An exposed strand edge, several acidic side chains and a patch of small, nonpolar residues make up this site on a UPF0033 domain-containing protein from Streptomycetaceae. The chemical problem is to satisfy them together: backbone groups need precisely aligned hydrogen bonds, carboxylates need polar partners or water, and nonpolar surfaces need a close fit. The binder here is a nanobody. All structures and binding effects described below are computed rather than measured.

Target sequence: MTAAGEADITVDGTGLLCVTLLLGLRAAIEDAAPGTHVHVMATDPAAPLDLPAWCHMTGHHYLGPVPNTAEPPVYALRLTTDARPTHPDAPWHTTEPSAGRREFT

Starting nanobody: QVQLVESGGGVVQPGRSLRLSCAASGFTIINPEMGWYRQAPGKQRELVASIRGARGRTNYADSVKGRFTISRDNSKNTMYLQMNSLKPEDTAVYYCARSNTFIGGKYPKAAYWGQGTQVTVSS

The predicted pose of the binder on its target:
């Protein structure tokens, strides 16, 4: 439902394969609050499959492609409270968030 | 419409303090990255301090570490730079800036800038 141009954060993944793109996405959102709207610029043809799959795995809310974007395509997501972070070197592997634990230094 | 308005600059003697303010409108300062930059005459604009994310992760240039403190008041949508122990080499126009595009492992480009506020440190 989110309109184009209303993102809090943009991740520019132009020219990146999804593996590298997702590592960058993890880094970009590391300190972001739940509810943050994120636009991902992505040119890898796998992105429209990988981004929803990644959001399903992590618990973030995938919002879909941003209308009227094509150079590059832009995809939207919204960060969620209980999402699982991914490993800094392995974008398809969640790290174990502490269930009921406080964040450590 | 995004606006950033700096204030609090002035002329002070070495060793004194100033606090700069950056009032933001058109967005919430919690996300993405907000920063203070400065530009001395004949020099390139350089990052002085930044604050990022809901947790407020900070970063400082080596030249100001321990003397300057960046902070924000989210209820006033305002960012601050407390500048202590000012030196003549701190003389510059100070700008607040917003960086919201992540590329190459960081937020490298400020997309929005304030008008700047002059800080002059001289005897």
């Amino acid at each position: 439902m989110t309109a184009a141009g209303e993102a809090d954060i943009t991740v520019d993944g132009t020219g990146l394969l999804c593996v590298t793109l997702l590592l960058g996405l993890r880094a970009a959102i590391e300190d972001a609050a739940p509810g943050t709207h994120v636009h991902v610029m992505a040119t890898d043809p796998a992105a429209p499959l990988d981004l929803p799959a990644w959001c399903h795995m992590t618990g973030h809310h995938y919002l879909g492609p941003v209308p009227n974007t094509a150079e590059p395509p832009v995809y939207a997501l919204r960060l969620t409270t209980d999402a699982r972070p991914t490993h800094p070197d392995a974008p398809w592997h969640t790290t174990e968030p502490s269930a009921g634990r406080r964040e450590f230094t | 419409q995004v606006q950033l308005v700096e204030s609090g600059g002035g002329v002070v003697q070495p060793g004194r303090s100033l606090r700069l303010s950056c009032a933001a409108s058109g967005f919430t300062i919690i996300n993405p990255e907000m920063g203070w930059y400065r530009q001395a005459p004949g020099k390139q604009r350089e990052l002085v301090a930044s604050i990022r994310g809901a947790r407020g992760r900070t970063n400082y240039a080596d030249s100001v570490k321990g003397r300057f403190t960046i902070s924000r008041d989210n209820s006033k949508n305002t960012m601050y730079l407390q500048m202590n122990s000012l030196k003549p080499e701190d003389t510059a126009v100070y700008y607040c800036a917003r960086s919201n595009t992540f590329i190459g492992g960081k937020y490298p480009k400020a997309a929005y800038w304030g008008q700047g506020t002059q800080v002059t440190v001289s005897s």

Numbering is sequential along each chain and follows no antibody scheme. At the start, Asn100 and Phe102 in the binder's CDR3 loop pair backbone to backbone with the target strand at Thr10 and Asp12. In CDR2, Arg52 and Arg57 form salt bridges to the target loop carrying Glu30 and Asp31, while Asn31 in CDR1 hydrogen bonds to target Thr36. Each variant is built on, and compared with, the best design so far, called the current lead.

The first variant changes Ala54 to Leu, which is predicted to make the binder stick more tightly. Both residues hydrogen bond through the backbone to target Asp31 and rest against target Ala33. Nearby, binder Arg55 comes into contact with that aspartate as Arg52 loses its salt bridge to it. The larger nonpolar side chain may cover the target loop more fully. Leu54 is carried forward.

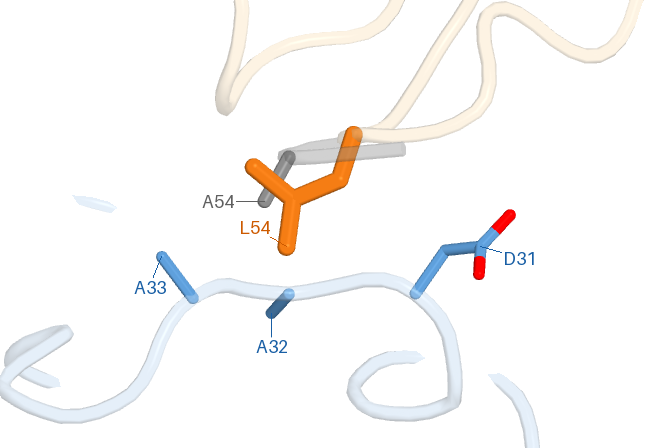
Ala54 to Leu beside target Asp31, Ala32 and Ala33, with the old side chain gray, the new one orange and target residues blue. Here and below, any dashes link polar atoms that lie close in one sampled model; the text counts only contacts that most of the models share.

Against the current lead, Pro32 to Ser with Ile103 to Phe likely loses on predicted binding, by a wide margin. Pro32 in CDR1 has no steady target contact, while Ile103 in CDR3 lies against target Asp12. The variant cannot be placed reliably, so a loosened loop and an ill-fitting ring are both possible causes.

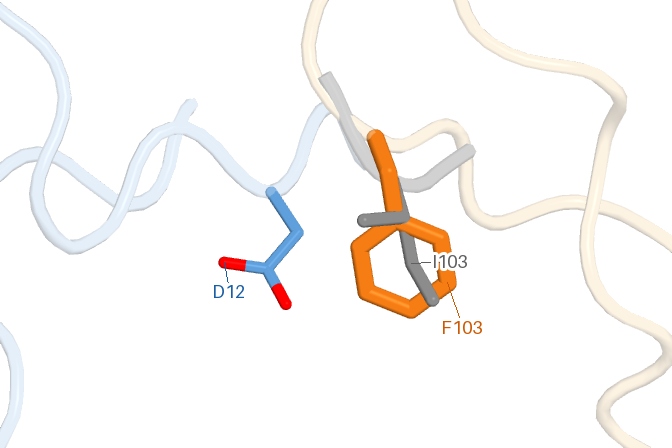
Ile103 to Phe beside target Asp12.

In the modelling, Arg57 to Asn with Arg98 to Lys appears to compromise binding severely. Asparagine cannot replace the salt bridges from Arg57 to target Glu30 and Asp31. Arg98 has no regular partner on the target but might support CDR3 from within. No dependable complex emerges, and neither change can be blamed alone.

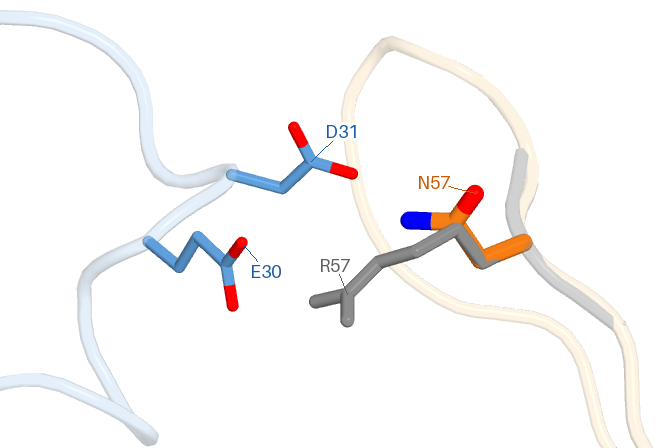
Arg57 to Asn near target Glu30 and Asp31, with the variant laid onto the earlier design's pose.

Pairing Asn100 to Thr with Thr101 to Leu seems to hurt predicted binding badly. In the lead, both positions meet target Thr10, the first through its backbone and the second by close contact. New side chains could disturb this strand pairing, though the variant's placement is too uncertain to tell.

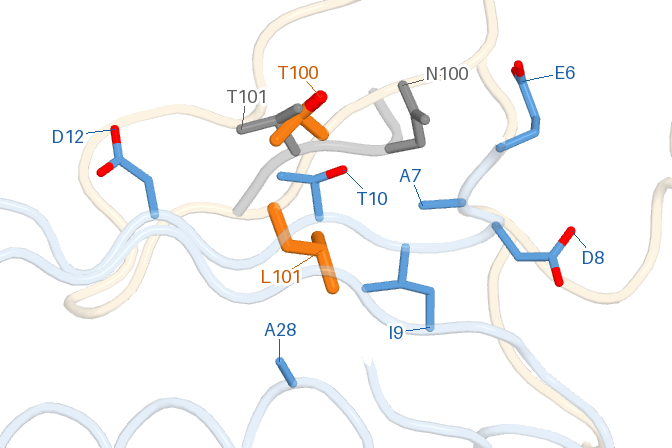
Asn100 to Thr and Thr101 to Leu near target Glu6 through Thr10, Asp12 and Ala28.

With Asn100 to Lys alone, computed binding is far worse. The lead's backbone hydrogen bond to target Thr10 gives way to an unresolved binding arrangement. Lysine looks like a natural partner for the acidic target residues nearby, but opposite charges alone do not ensure a fit.

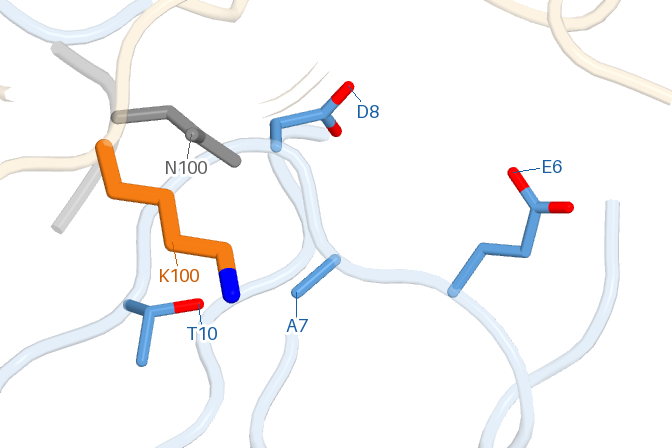
Asn100 to Lys near target Glu6, Ala7, Asp8 and Thr10.

The variant combining Thr101 to Ile and Lys106 to Leu is predicted to be affinity-enhancing. In CDR3, Thr101 rests on target Thr10 and Lys106 on target Ala27. Their replacements only graze those residues, with Ile101 also brushing target Asp12, so the contacts do not explain the gain. Both changes enter the current lead.

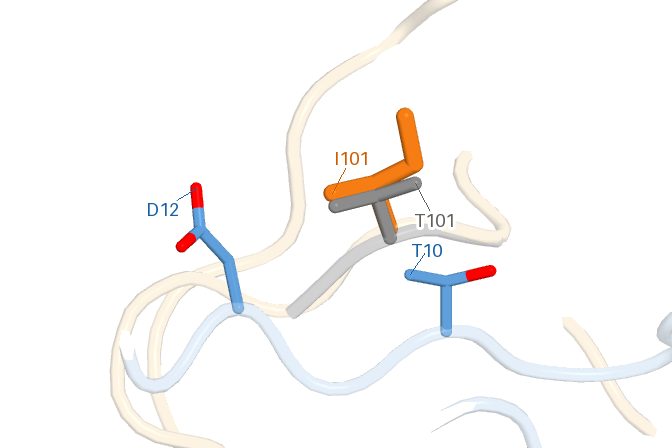
Thr101 to Ile beside target Thr10 and Asp12.

Put simply, Asn100 to Lys with Phe102 to Tyr is expected to make the binder stick much less tightly. Both positions lose their backbone hydrogen bonds to the target strand, leaving Lys100 against target Thr10 and Tyr102 against target Asp12. The binder shifts, Ile101 takes over the pairing, and Leu54 and Gly104 also lose hydrogen bonds. This suggests that CDR3 has slipped out of register.

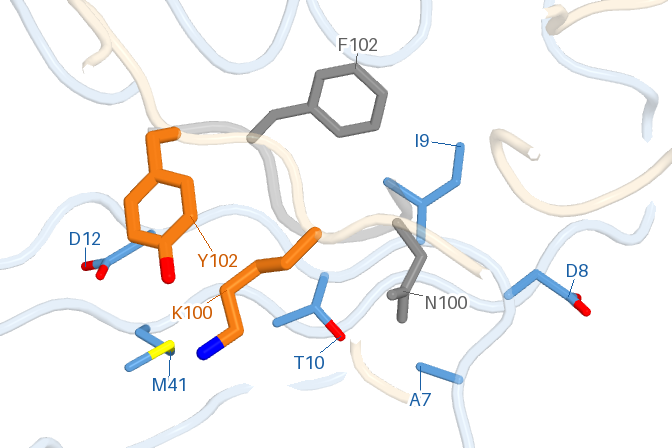
Asn100 to Lys and Phe102 to Tyr near target Ala7 through Thr10, Asp12 and Met41.

Against the current lead, which now carries Ile101 and Leu106, Asn100 to Lys by itself likely loses heavily on modelled binding. Where asparagine pairs with target Thr10, the lysine variant finds no convincing position. The lysine is therefore costly even with Phe102 intact.

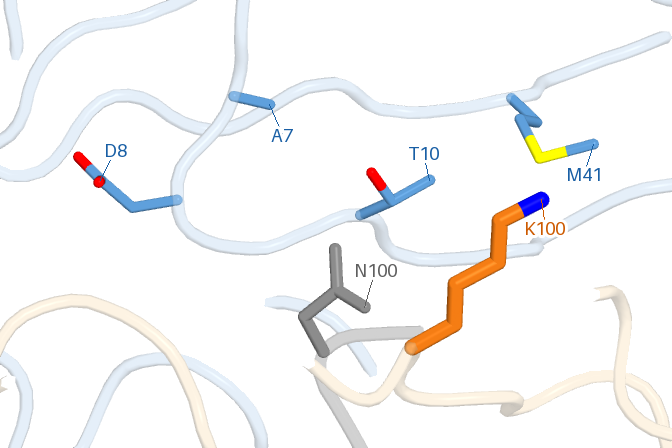
Asn100 to Lys near target Ala7, Asp8, Thr10 and Met41.

By the calculations, Gly105 to Ala appears to weaken binding greatly. This CDR3 glycine lightly touches both the target strand, at Val11 and Asp12, and the target helix, at Gly24, Ala27 and Ala28. Alanine keeps no steady contact, and the binder shifts, gaining interactions around target Ala7 and Thr10 while losing some from CDR2. Even a methyl group may be too much for this space.

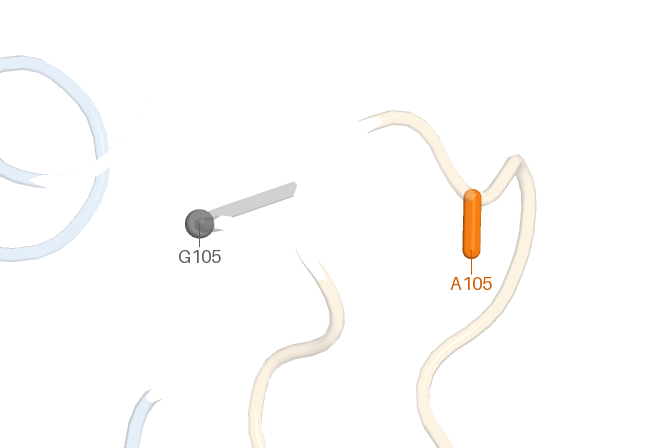
Gly105 to Ala, with the old binder laid onto the new pose.

Combining Asn100 to Lys with Ile101 to Thr seems, in prediction, to hurt binding greatly. Lys100 keeps the backbone bond to target Thr10 and adds a salt bridge to target Glu6 and a hydrogen bond to the backbone of target Ala7. Thr101 again rests on target Thr10. At target Asp31, binder Arg57 gains a salt bridge while Leu54 loses its packing. These mostly attractive contacts do not explain the loss.

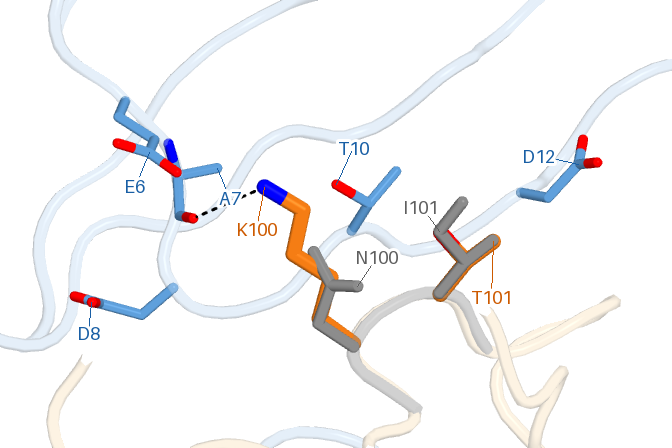
Asn100 to Lys and Ile101 to Thr near target Glu6, Ala7, Asp8, Thr10 and Asp12.

With Asn31 to Ile and Leu54 to Tyr, predicted binding is worse. Ile31 stays against target Asp8 and Ile9 but has no amide to hydrogen bond with target Thr36. Tyr54 merely skims target Asp31 and Ala33, where leucine sits snugly and forms backbone hydrogen bonds. Binder Arg55 also loses contacts with that aspartate, although Arg57 gains a salt bridge. Either change could be responsible.

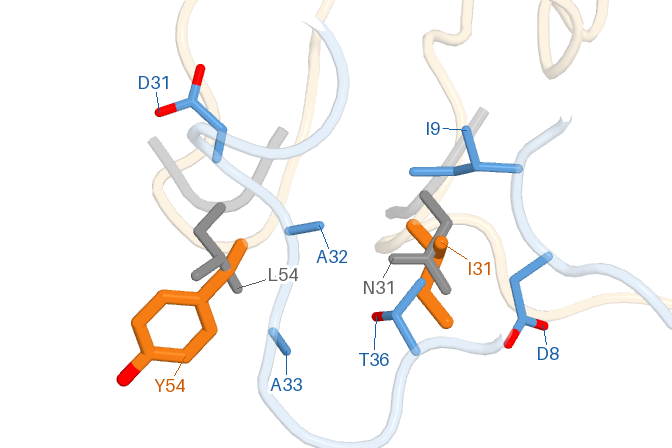
Asn31 to Ile and Leu54 to Tyr near target Asp8, Ile9, Asp31 through Ala33, and Thr36.

The variant joining Asn100 to Lys with Ala111 to Asp is computed to be affinity-enhancing. Lys100 again reaches target Glu6 and the Ala7 backbone while preserving the pairing with Thr10. Binder position 111 has no steady target contact before or after, yet the aspartate is all that separates this variant from the poorly ranked lysine-only version of the same lead. It may balance the added charge or steady CDR3, though its effect without the lysine is untested. Both changes are carried forward.

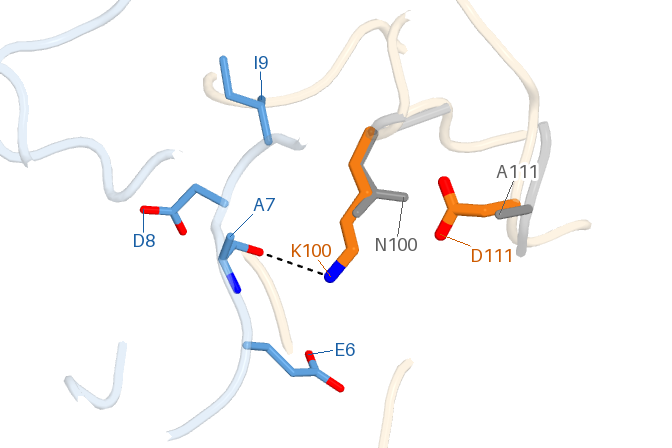
Asn100 to Lys and Ala111 to Asp, with target Glu6, Ala7, Asp8 and Ile9.

In plain terms, Pro32 to Phe with Gly105 to Leu is predicted to make the binder hold far less tightly. Pro32 just brushes target Ile9, and Gly105 lies by the target's strand and helix. The bulkier pair yields no trustworthy complex. Crowding at position 105 would fit the alanine result, but the phenylalanine may contribute.

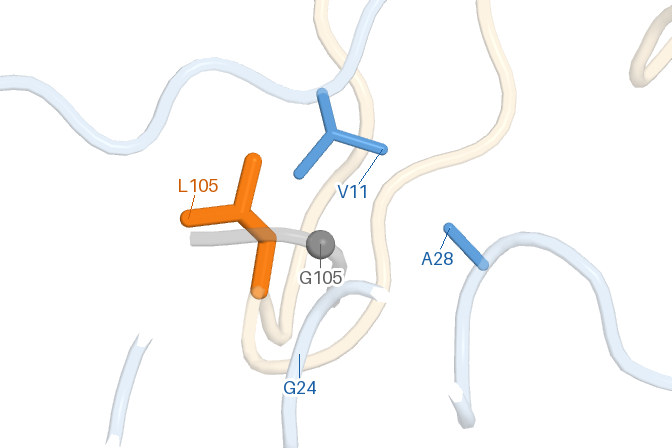
Gly105 to Leu near target Val11, Gly24 and Ala28, with the variant laid onto the earlier design's pose.

Against the current lead, Leu54 to Tyr with Gly104 to His likely loses on computed binding. His104 retains glycine's backbone bond to target Asp12 and adds contact with target Leu16. Tyr54 still covers target Ala32 and Ala33, but both it and Arg55 engage target Asp31 less fully. The earlier tyrosine variant shows similar erosion, which suggests, without isolating it, that leucine fits this loop better.

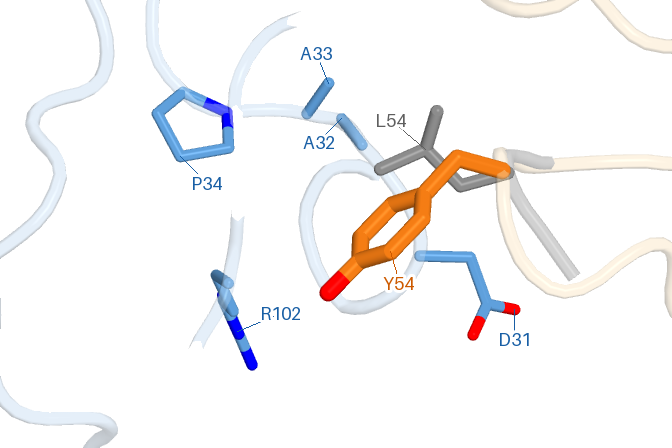
Leu54 to Tyr near target Asp31, Ala32, Ala33 and Pro34.

In the modelling, Asn31 to Phe appears to compromise binding sharply. Asparagine touches target Asp8 and hydrogen bonds to target Thr36, whereas the variant has no well-defined placement. Like isoleucine, phenylalanine cannot supply that side-chain bond, so a small polar residue probably suits this spot.

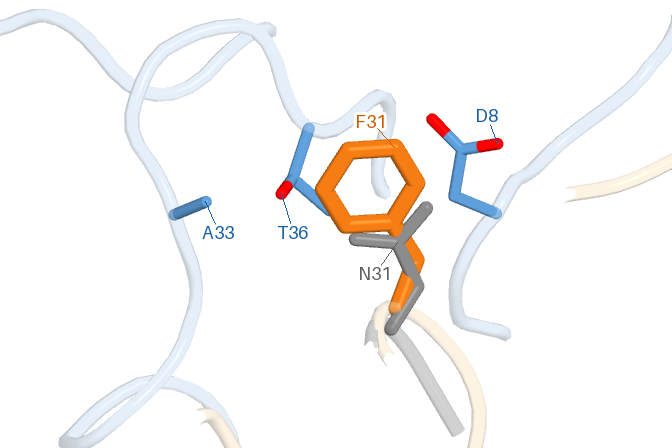
Asn31 to Phe near target Asp8, Ala33 and Thr36.

Changing Gly105 to Trp seems to hurt expected binding severely. In place of glycine's light contacts, the ring leans on target Thr20 and Gly24. Some contacts form elsewhere on the helix, but binder Leu54 and Arg55 lose backbone hydrogen bonds to target Asp31. Making room for the ring plausibly disturbs CDR2.

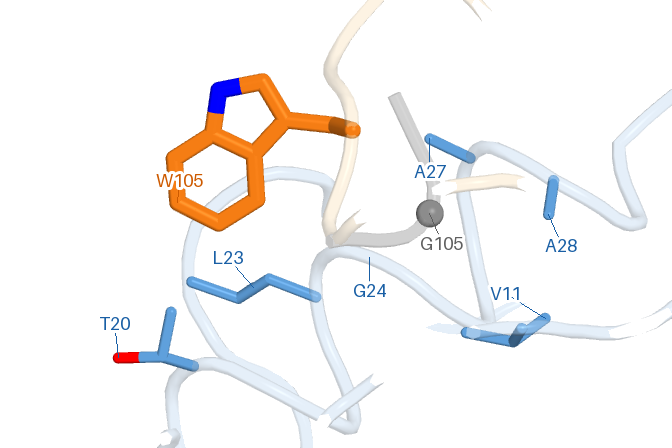
Gly105 to Trp near target Val11, Thr20, Leu23, Gly24, Ala27 and Ala28.

With Gly104 to Ser, modelled binding is much worse. The backbone hydrogen bond to target Asp12 disappears, and serine only grazes target Asp12, Leu16 and Gly24, although binder Phe102 gains contact with target Ala28. Glycine may adopt the required backbone shape most easily. Since histidine keeps the bond, size alone is an unlikely explanation.

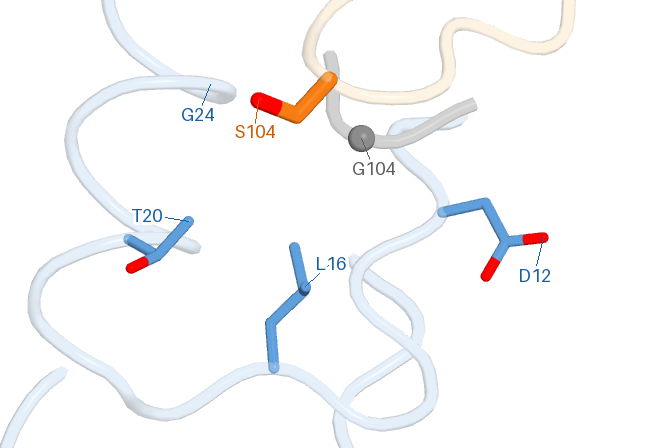
Gly104 to Ser near target Asp12, Leu16, Thr20 and Gly24.

The Gly53 to Asp variant is predicted to be affinity-lowering. Glycine in CDR2 scarcely meets target Asp31, whereas aspartate presses a second negative charge against it. Repulsion probably explains why neighbouring Leu54 and Arg55 lose backbone hydrogen bonds to that residue.

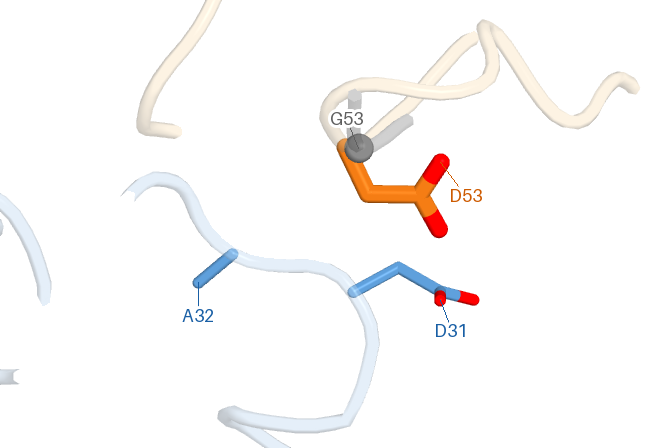
Gly53 to Asp beside target Asp31 and Ala32.

Put simply, Gly53 to Lys with Gly105 to Ala is expected to make the binder stick far less tightly. The glycines' light contacts vanish, neither replacement finds a steady partner, and the binder sits differently. Ala105 is already damaging alone in an earlier lead, so this says little about a positive charge near target Asp31.

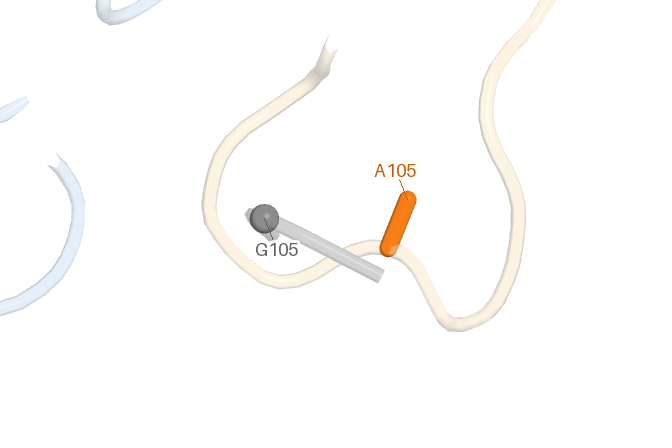
Gly105 to Ala, with the old binder superimposed on the new pose.

The best design overall carries Ala54 to Leu, Asn100 to Lys, Thr101 to Ile, Lys106 to Leu and Ala111 to Asp. Its predicted binding is far better than that of the start, and its interface is modelled with confidence.

Final nanobody: QVQLVESGGGVVQPGRSLRLSCAASGFTIINPEMGWYRQAPGKQRELVASIRGLRGRTNYADSVKGRFTISRDNSKNTMYLQMNSLKPEDTAVYYCARSKIFIGGLYPKADYWGQGTQVTVSS

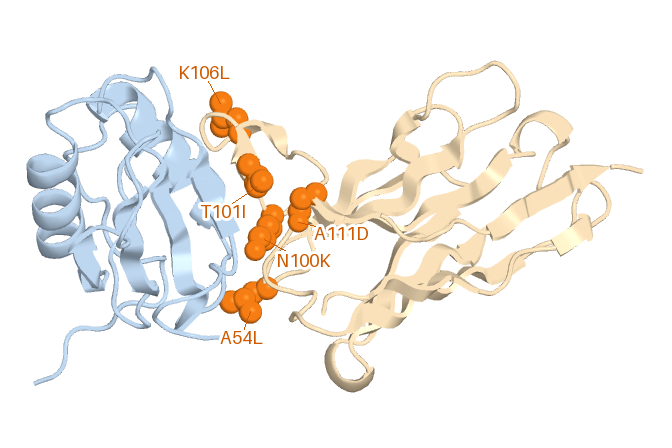
The whole final complex, with the target pale blue, the binder pale orange and side chains that differ from the start as orange spheres.

For this target, the predictions favor a CDR3 that pairs with the strand at Thr10 and Asp12 through the backbone of binder positions 100, 102 and 104. The preferred loop sets Phe102 against target Ile9 and Ile103 against target Asp12, keeps glycine at 104 and 105, and carries nonpolar Ile101 and Leu106, which are supported as a pair. Lys100 can reach target Glu6, but is favored only alongside Asp111.

Around target Asp31 through Ala33, the predictions favor a medium-sized nonpolar residue, leucine, at binder position 54, with Arg55 supplying a positive charge and Arg52 bonding to the backbone of target Ala28. In CDR1, they favor polar Asn31 facing target Thr36. They argue against side chains at binder positions 104 and 105, a negative charge at 53, nonpolar replacements at 31 and, less certainly, tyrosine at 54 or 102. Added side-chain contact is generally a poor trade here when it costs backbone hydrogen bonds.